# Design review: a minibinder for a Chloroflexota GGDEF domain-containing protein

The starting design is a 65-residue minibinder that lays its first helix across one target helix and runs its fourth strand alongside a target strand. The target is a GGDEF domain-containing protein from Chloroflexota.

Target sequence: MNQDALQRALLEGAGNPALLDPATGALSREAFILRVEEAAALGARLGYGIAAVVIEVQWPPPGTLLDAVLGELVDRVWAQGRRSDSIARLAVNRLALLLPATDRYGAARTATRLERLLSEPCRVGPRAVWPRLSLKVAGTPAGQPAAAADVLAVVDPC

Starting design: MEDVEIDEDDLEEFLLELIRRLEKSDSKPRKVRVRFKDKDGNTYTYTITLRKGSSLLEITFHFRR

Computed backbone of the complex, before any changes:
């Protein structure tokens, strides 16, 4: 599948900015799937592992406060992430992060950094908001790639 | 289920050791309760679940904050 053709099809077919979630700036589901496919193919060619992260927010409930919290979390991940990392919103309360060229040991190190980053309260205007969330991090053995379908099963199990 | 208490600075090493132990055995998923102290002295309790999937090892933090 040609990446340019896929990007154009997503933009033209949706009639909206199908590549991004407007409330958070995170990638859409379809854009994230493309990134996973690209990272898995690269890993298979070069012998690199692959890791993924899921952040689910149980509080606040769906609404403008949740959208603001998710946007803050997206901004934090981007500020400290690598350019190759991708973050998407896969459900109303679920963010997924793709970590190309990262194995299960790198995933564990990422989990430690995310725990610290996510423990800080979110600032929504003048408010400090402490979201309730869970974090899942997954990674392959060192030097072992994974199929895109396996990565997607972790982040989007439906 | 194991209970452990660790400082925030030890979390990474603890996770890496859990991974090494799981890789050395074809064991079932593991669940560990961890009392975690951050750098400000606040104490949290986490439940960490390690699970082997087909290709990826999964680590889930179940927070109580």

All structures and binding outcomes here come from computation, and none has been measured.

Binder residues Leu57, Ile59 and Phe61 form backbone hydrogen bonds with target Gly139, Val137 and Leu135. On the binder helix, Leu11, Leu16 and Ile19 rest against the target surface from Arg104 to Glu115, while Glu8, Asp9 and Glu23 pair with target arginines. Below, residues numbered above 100 belong to the target, and the rest belong to the binder unless stated otherwise.

## Design 1: Glu23 to Gln, Ile59 to Leu, Phe63 to Leu

Predicted binding is reduced relative to the starting design, which remains the running best. Uncharged Gln23 keeps the hydrogen bond to Tyr105 but gives up the salt bridge with Arg104. Leu59 preserves the strand pairing. Leu63 gains a backbone bond to Leu133 but loses the phenyl ring's contacts with Glu115 and Leu135. The Glu58–Lys136 salt bridge also disappears, so several losses could contribute.

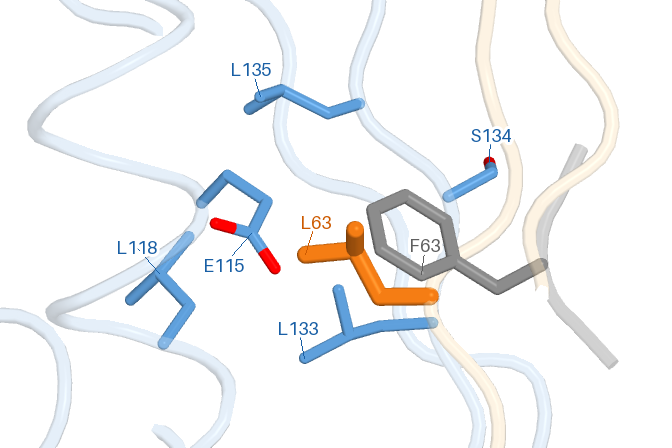
Phe63 to Leu near target Glu115, Leu133 and Leu135, with the old side chain gray, the new one orange and target residues blue. These views use one predicted model apiece and draw its polar contacts as dashes; some don't hold up in repeat predictions, and the text doesn't count them.

## Design 2: Tyr46 to Lys, Ser54 to Pro, Leu57 to Thr

The modelled interaction gets stronger, and this becomes the running best. Tyr46 donated a hydrogen bond to Glu115, whereas Lys46 forms a salt bridge with that acid and also hydrogen-bonds to Ser119. Thr57 keeps leucine's contacts with Arg104 and Gly139, and Pro54 makes no lasting contact where serine only grazed Asp150. The new charge pair is a plausible source of the gain, though it is not tested alone.

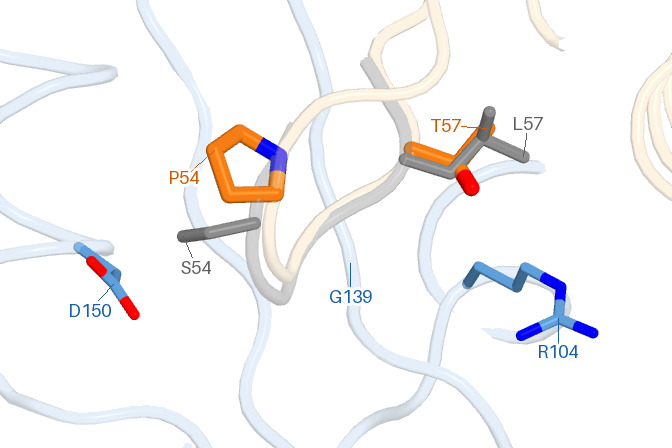
Leu57 to Thr and Ser54 to Pro, with target Arg104, Gly139 and Asp150.

## Design 3: Ile59 to Arg, Phe63 to Asn, Arg65 to Ala

These mutations are predicted to be strongly deleterious, and the binder can no longer be placed with confidence. In the running best, Ile59 sits against Ala108, Phe63 covers Leu118, Leu133 and Leu135, and Arg65 has no stable partner. Putting charged and polar groups in two nonpolar sites is the likely problem, but there are no reliable new contacts to confirm it.

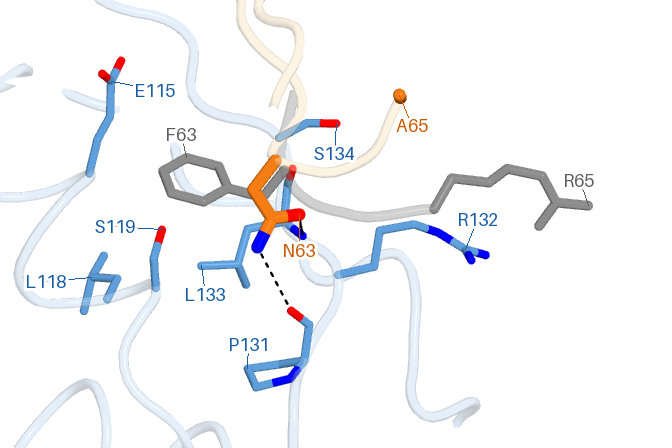
Phe63 to Asn and Arg65 to Ala, with target residues including Leu118, Arg132 and Leu133.

## Design 4: Phe63 to Arg, Arg64 to Leu

This pair is predicted to boost binding and is carried forward. Position 64, previously without a steady contact, takes over much of the work of Phe63: Leu64 nestles against Leu118, Leu133 and Leu135 and makes the backbone bond to Leu133. Arg63 lies against Arg132 despite their like charges. The leucine patch apparently needs hydrophobic cover, which either position can supply.

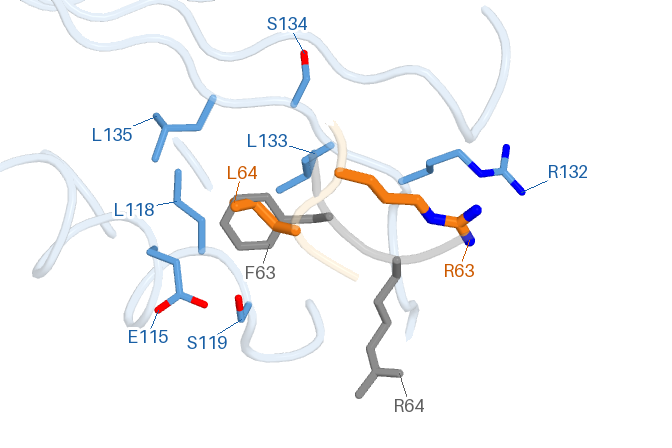
Phe63 to Arg and Arg64 to Leu, with target Leu118, Arg132, Leu133 and Leu135.

## Design 5: Leu56 to Asp, Phe61 to Tyr, Arg65 to His

Against the new running best, the modelled interaction gets much weaker. Leu56 fitted against Ala138, Gly139, Thr140 and Asp150. The short, charged Asp56 only skims this area, and neighbouring Ser55 loses its hydrogen bond to Asp150. Tyr61 adds a hydrogen bond to Thr112 but lacks the backbone bond to Leu135, while His65 loses arginine's contact with Trp130. Both ends of the paired strand seem to loosen.

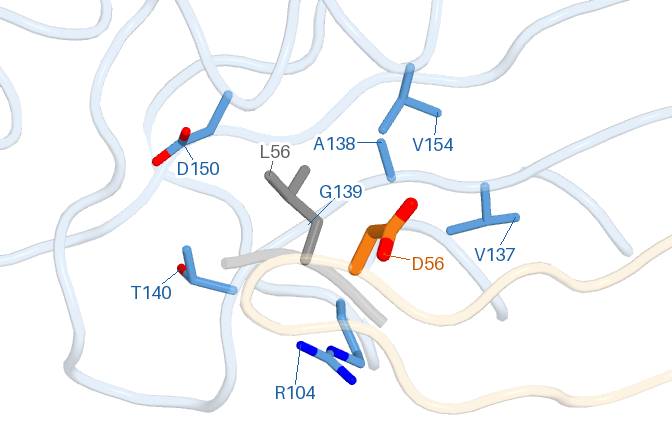
Leu56 to Asp, with target Ala138, Gly139, Thr140 and Asp150.

## Design 6: Leu56 to Gln, Arg65 to Trp

Predicted binding is reduced, so the running best stays. Gln56 still touches Ala138 and Gly139 and hydrogen-bonds to the Asp150 backbone, but lets go of Thr140. Trp65 trades Trp130 for Pro131 and Arg132, with a hydrogen bond to the Pro131 backbone. The added bonds may not repay the loss of a nonpolar side chain at 56.

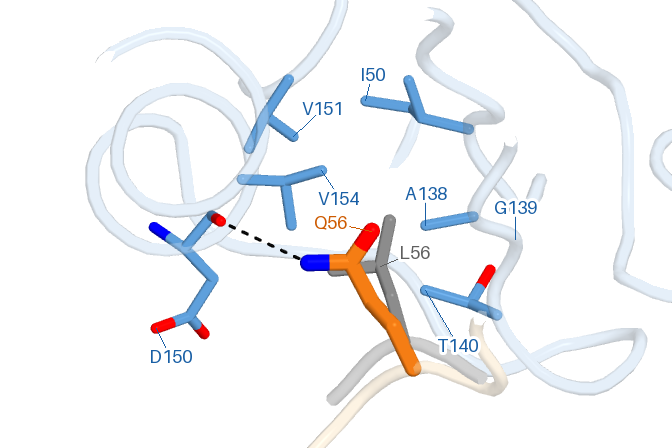
Leu56 to Gln, with target Ala138, Gly139, Thr140 and Asp150.

## Design 7: Leu16 to Asp, Leu56 to Met, Arg63 to Lys

The combination is predicted to be roughly neutral and is not kept. Met56 retains Ala138 and Gly139, exchanging Thr140 and Asp150 for the target's Ile50, Ala51 and Val151. A flexible hydrophobic chain thus seems an acceptable substitute for leucine. Asp16 still lies against Tyr105, and Lys63 keeps a positive charge beside Arg132.

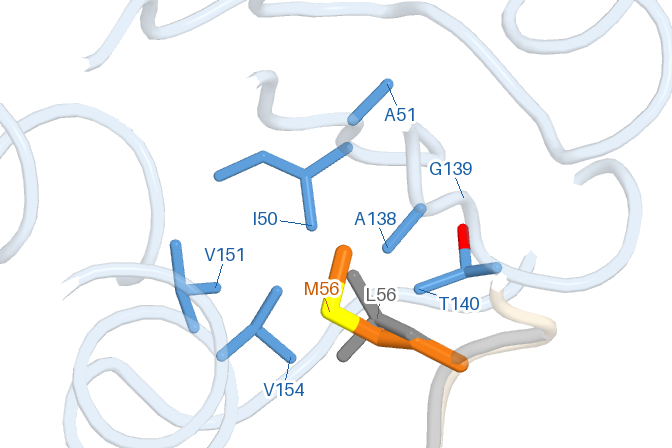
Leu56 to Met, with target Ile50, Ala51, Ala138, Gly139 and Val151.

## Design 8: Leu11 to Gln, Glu58 to Leu, Arg65 to Glu

Together these are predicted to diminish binding sharply. Leu58 keeps Ala138 and reaches Val154, but cannot replace the salt bridge to Lys136. Gln11 holds Thr112 and loses Glu115, and Glu65 leaves Trp130. Ile59 and Phe61 also lose contact with Ala108 and Glu115 respectively, suggesting a poorer fit through the middle of the interface.

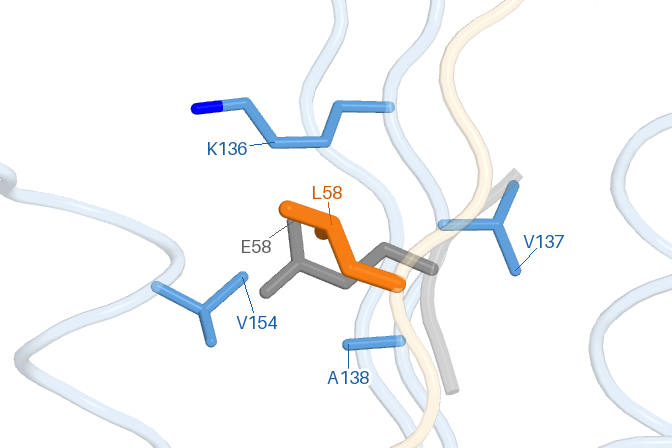
Glu58 to Leu, with target Lys136, Ala138 and Val154.

## Design 9: Glu23 to Asp, Thr60 to Ile, Arg65 to Asn

Predicted binding is improved, making this the running best. The shorter Asp23 preserves the salt bridge with Arg104, which also gains a hydrogen bond from Thr57. Ile60 leans on Lys136, which threonine only brushed, plausibly using the lysine's hydrocarbon stem. Asn65 gives up Trp130 and makes little contact. The Lys46–Ser119 hydrogen bond returns, while Arg51 comes close to the like-charged Lys136. The gain cannot be assigned to one mutation.

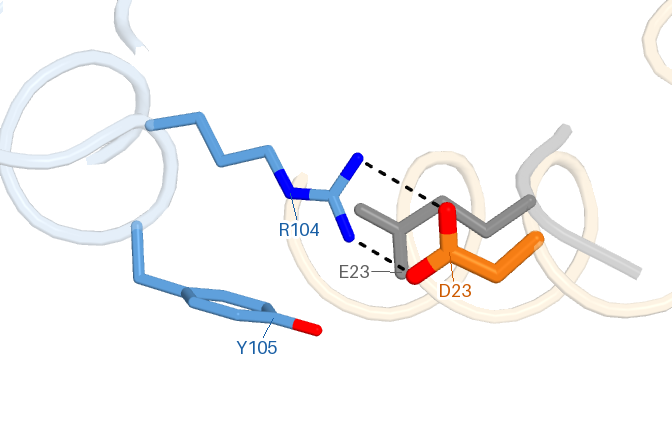
Glu23 to Asp, with target Arg104 and Tyr105.

## Design 10: Ser55 to Gly, Leu56 to Val, Phe61 to Ile

A large drop in binding is predicted. Gly55 has no hydroxyl to bond with Asp150, and the shorter Val56 keeps Gly139 and Asp150 but loses Ala138 and Thr140. Ile61 maintains the backbone bond to Leu135 without phenylalanine's side-chain contacts to Leu135 and Glu115. All three side chains shrink, probably leaving the interface underfilled.

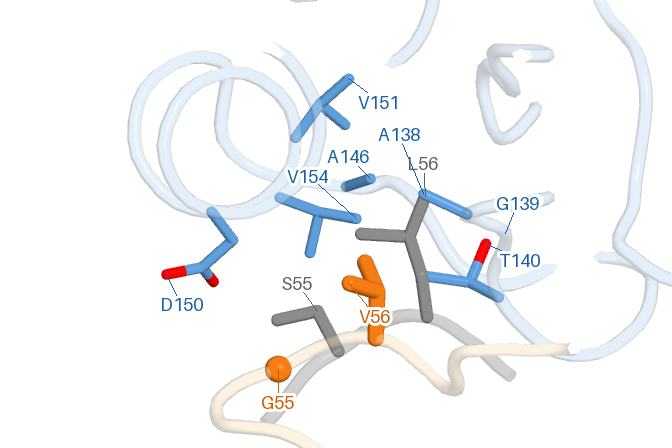
Leu56 to Val and Ser55 to Gly, with target Ala138, Gly139, Thr140 and Asp150.

## Design 11: Leu11 to Phe, Ser55 to Gly, Phe61 to Ile

The modelled interaction is far weaker than in the running best. Gly55 and Ile61 show the same losses as before, even with Leu56 in place. Phe11, though larger than leucine, keeps only Thr112 and loses Glu115. The Asp9–Arg116 salt bridge breaks as well, so the ring may be shifting the binder helix.

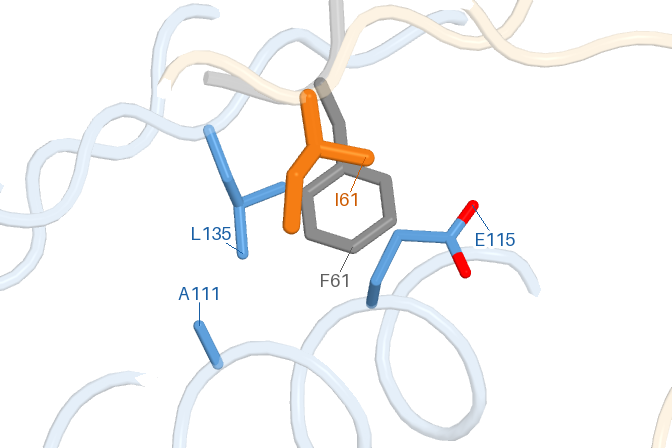
Phe61 to Ile, with target Ala111, Glu115 and Leu135.

## Design 12: Leu16 to Lys, Phe61 to Trp

Predicted binding is essentially unchanged, and the running best stands. Trp61 keeps the contacts with Glu115 and Leu135, including the backbone bond, and adds Ala111, so there appears to be room for a larger ring. Lys16 rests on Tyr105 as leucine and aspartate did, suggesting that this contact tolerates either charge.

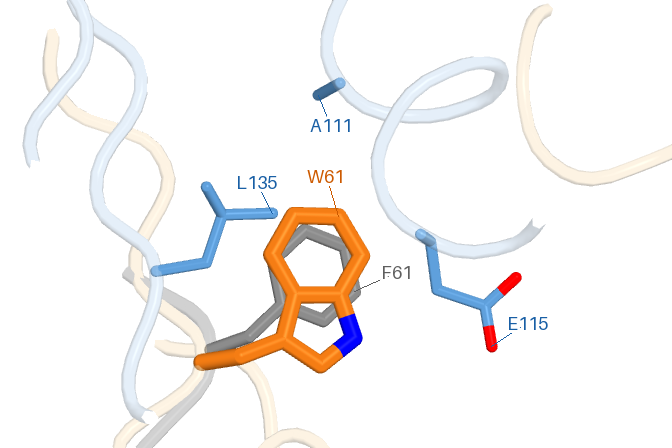
Phe61 to Trp, with target Ala111, Glu115 and Leu135.

## Design 13: Ile19 to Leu, Ser55 to Gly, Phe61 to Ile

This set is predicted to diminish binding. Leu19 reproduces isoleucine's contacts with Arg104 and Tyr105, and here Ile61 does reach Glu115 and Leu135. However, Gly55 again lacks the Asp150 hydrogen bond, and Lys46 loses its bond to Ser119 and its close fit against Glu115.

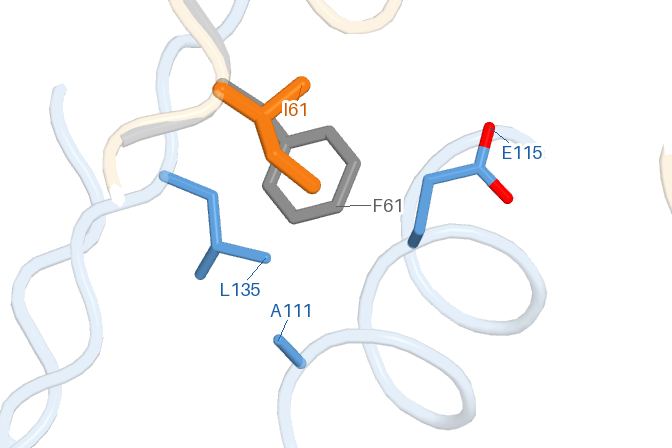
Phe61 to Ile, with target Ala111, Glu115 and Leu135.

## Design 14: Leu16 to Val, Glu58 to Met, Asn65 to Ala

Predicted binding is greatly reduced. Val16 keeps Tyr105 and adds Arg109, while Ala65 gives up only glancing contacts. Met58 stays against Lys136 but loses Ala138. Removing the acid beside that lysine may be costly, as in design 8, although Glu58 shows no salt bridge in the current running best. The contacts do not fully explain so large a drop.

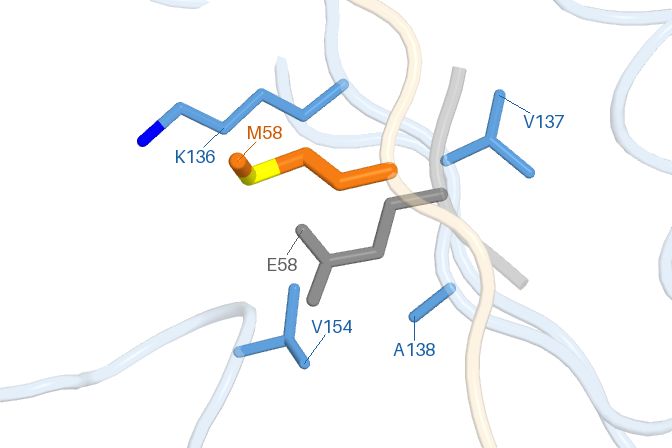
Glu58 to Met, with target Lys136, Ala138 and Val154.

## Design 15: Asp9 to Ile, Glu12 to Trp, Ser55 to Thr

These mutations are predicted to be deleterious. Ile9 loses the salt bridge with Arg116 and finds no other partner. Trp12 keeps Arg109 and Thr112 and adds Ala108, but cannot form glutamate's salt bridge with Arg109. Since Thr55 preserves the Asp150 hydrogen bond and adds Ala146, the two missing acids are the likelier cause.

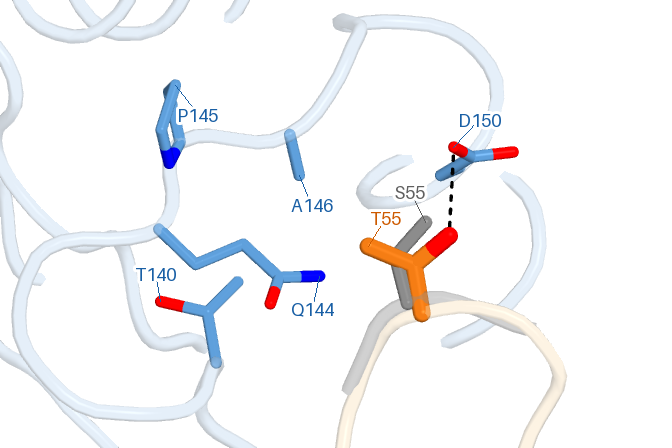
Ser55 to Thr, with target Thr140, Ala146 and Asp150.

## Design 16: Ser55 to Gly, Phe61 to Ile

The modelled interaction gets weaker with this pair alone. Gly55 loses Asp150 and Lys46 loses its Ser119 bond, while Ile61 retains the contacts with Glu115 and Leu135. The two mutations are never separated, so their individual costs are unknown. The steeper falls in designs 10 and 11 suggest that Val56 and Phe11 each add a penalty, whereas Leu19 in design 13 adds little.

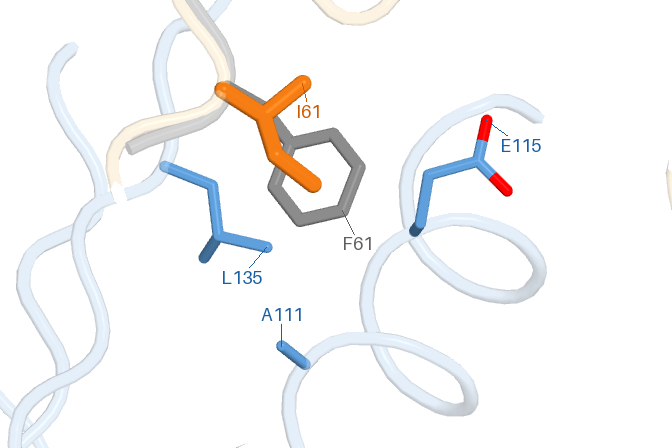
Phe61 to Ile, with target Ala111, Glu115 and Leu135.

## The overall best design

Design 9 is the best overall, with a confidently modelled interface and predicted binding far stronger than at the start. It carries Lys46, Pro54 and Thr57 from design 2, Arg63 and Leu64 from design 4, and its own Asp23, Ile60 and Asn65.

Final sequence: MEDVEIDEDDLEEFLLELIRRLDKSDSKPRKVRVRFKDKDGNTYTKTITLRKGPSLTEIIFHRLN

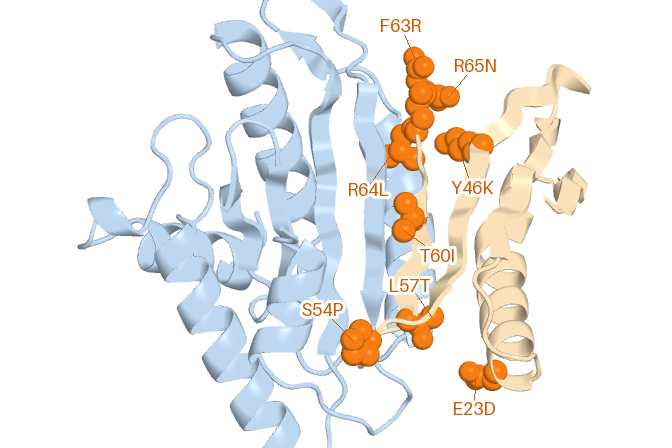
The whole final complex, with the target pale blue, the binder pale orange and side chains that differ from the start as orange spheres.

## What this target wants from a binder

The predictions favor a strand paired with target Gly139, Val137, Leu135 and Leu133 and supported by hydrophobic side chains. That means leucine or methionine at 56, isoleucine at 59, phenylalanine or tryptophan at 61, and cover for the target's leucine patch, best supplied here by Leu64. Leu11 on the helix rests against Thr112 and Glu115, and Ile60 against Lys136.

Around this core, they favor complementary polar groups: acids at 9, 12 and 23 facing Arg116, Arg109 and Arg104, glutamate at 58 near Lys136, lysine at 46 for Glu115, and a hydroxyl at 55 for Asp150. Position 16 appears tolerant of charge.

Changes to avoid are polar or shorter residues at 56, arginine at 59, glutamine or phenylalanine at 11, nonpolar replacements for the acids, and Gly55 together with Ile61. Every design combines mutations, so the predictions support these overall patterns more firmly than any single substitution.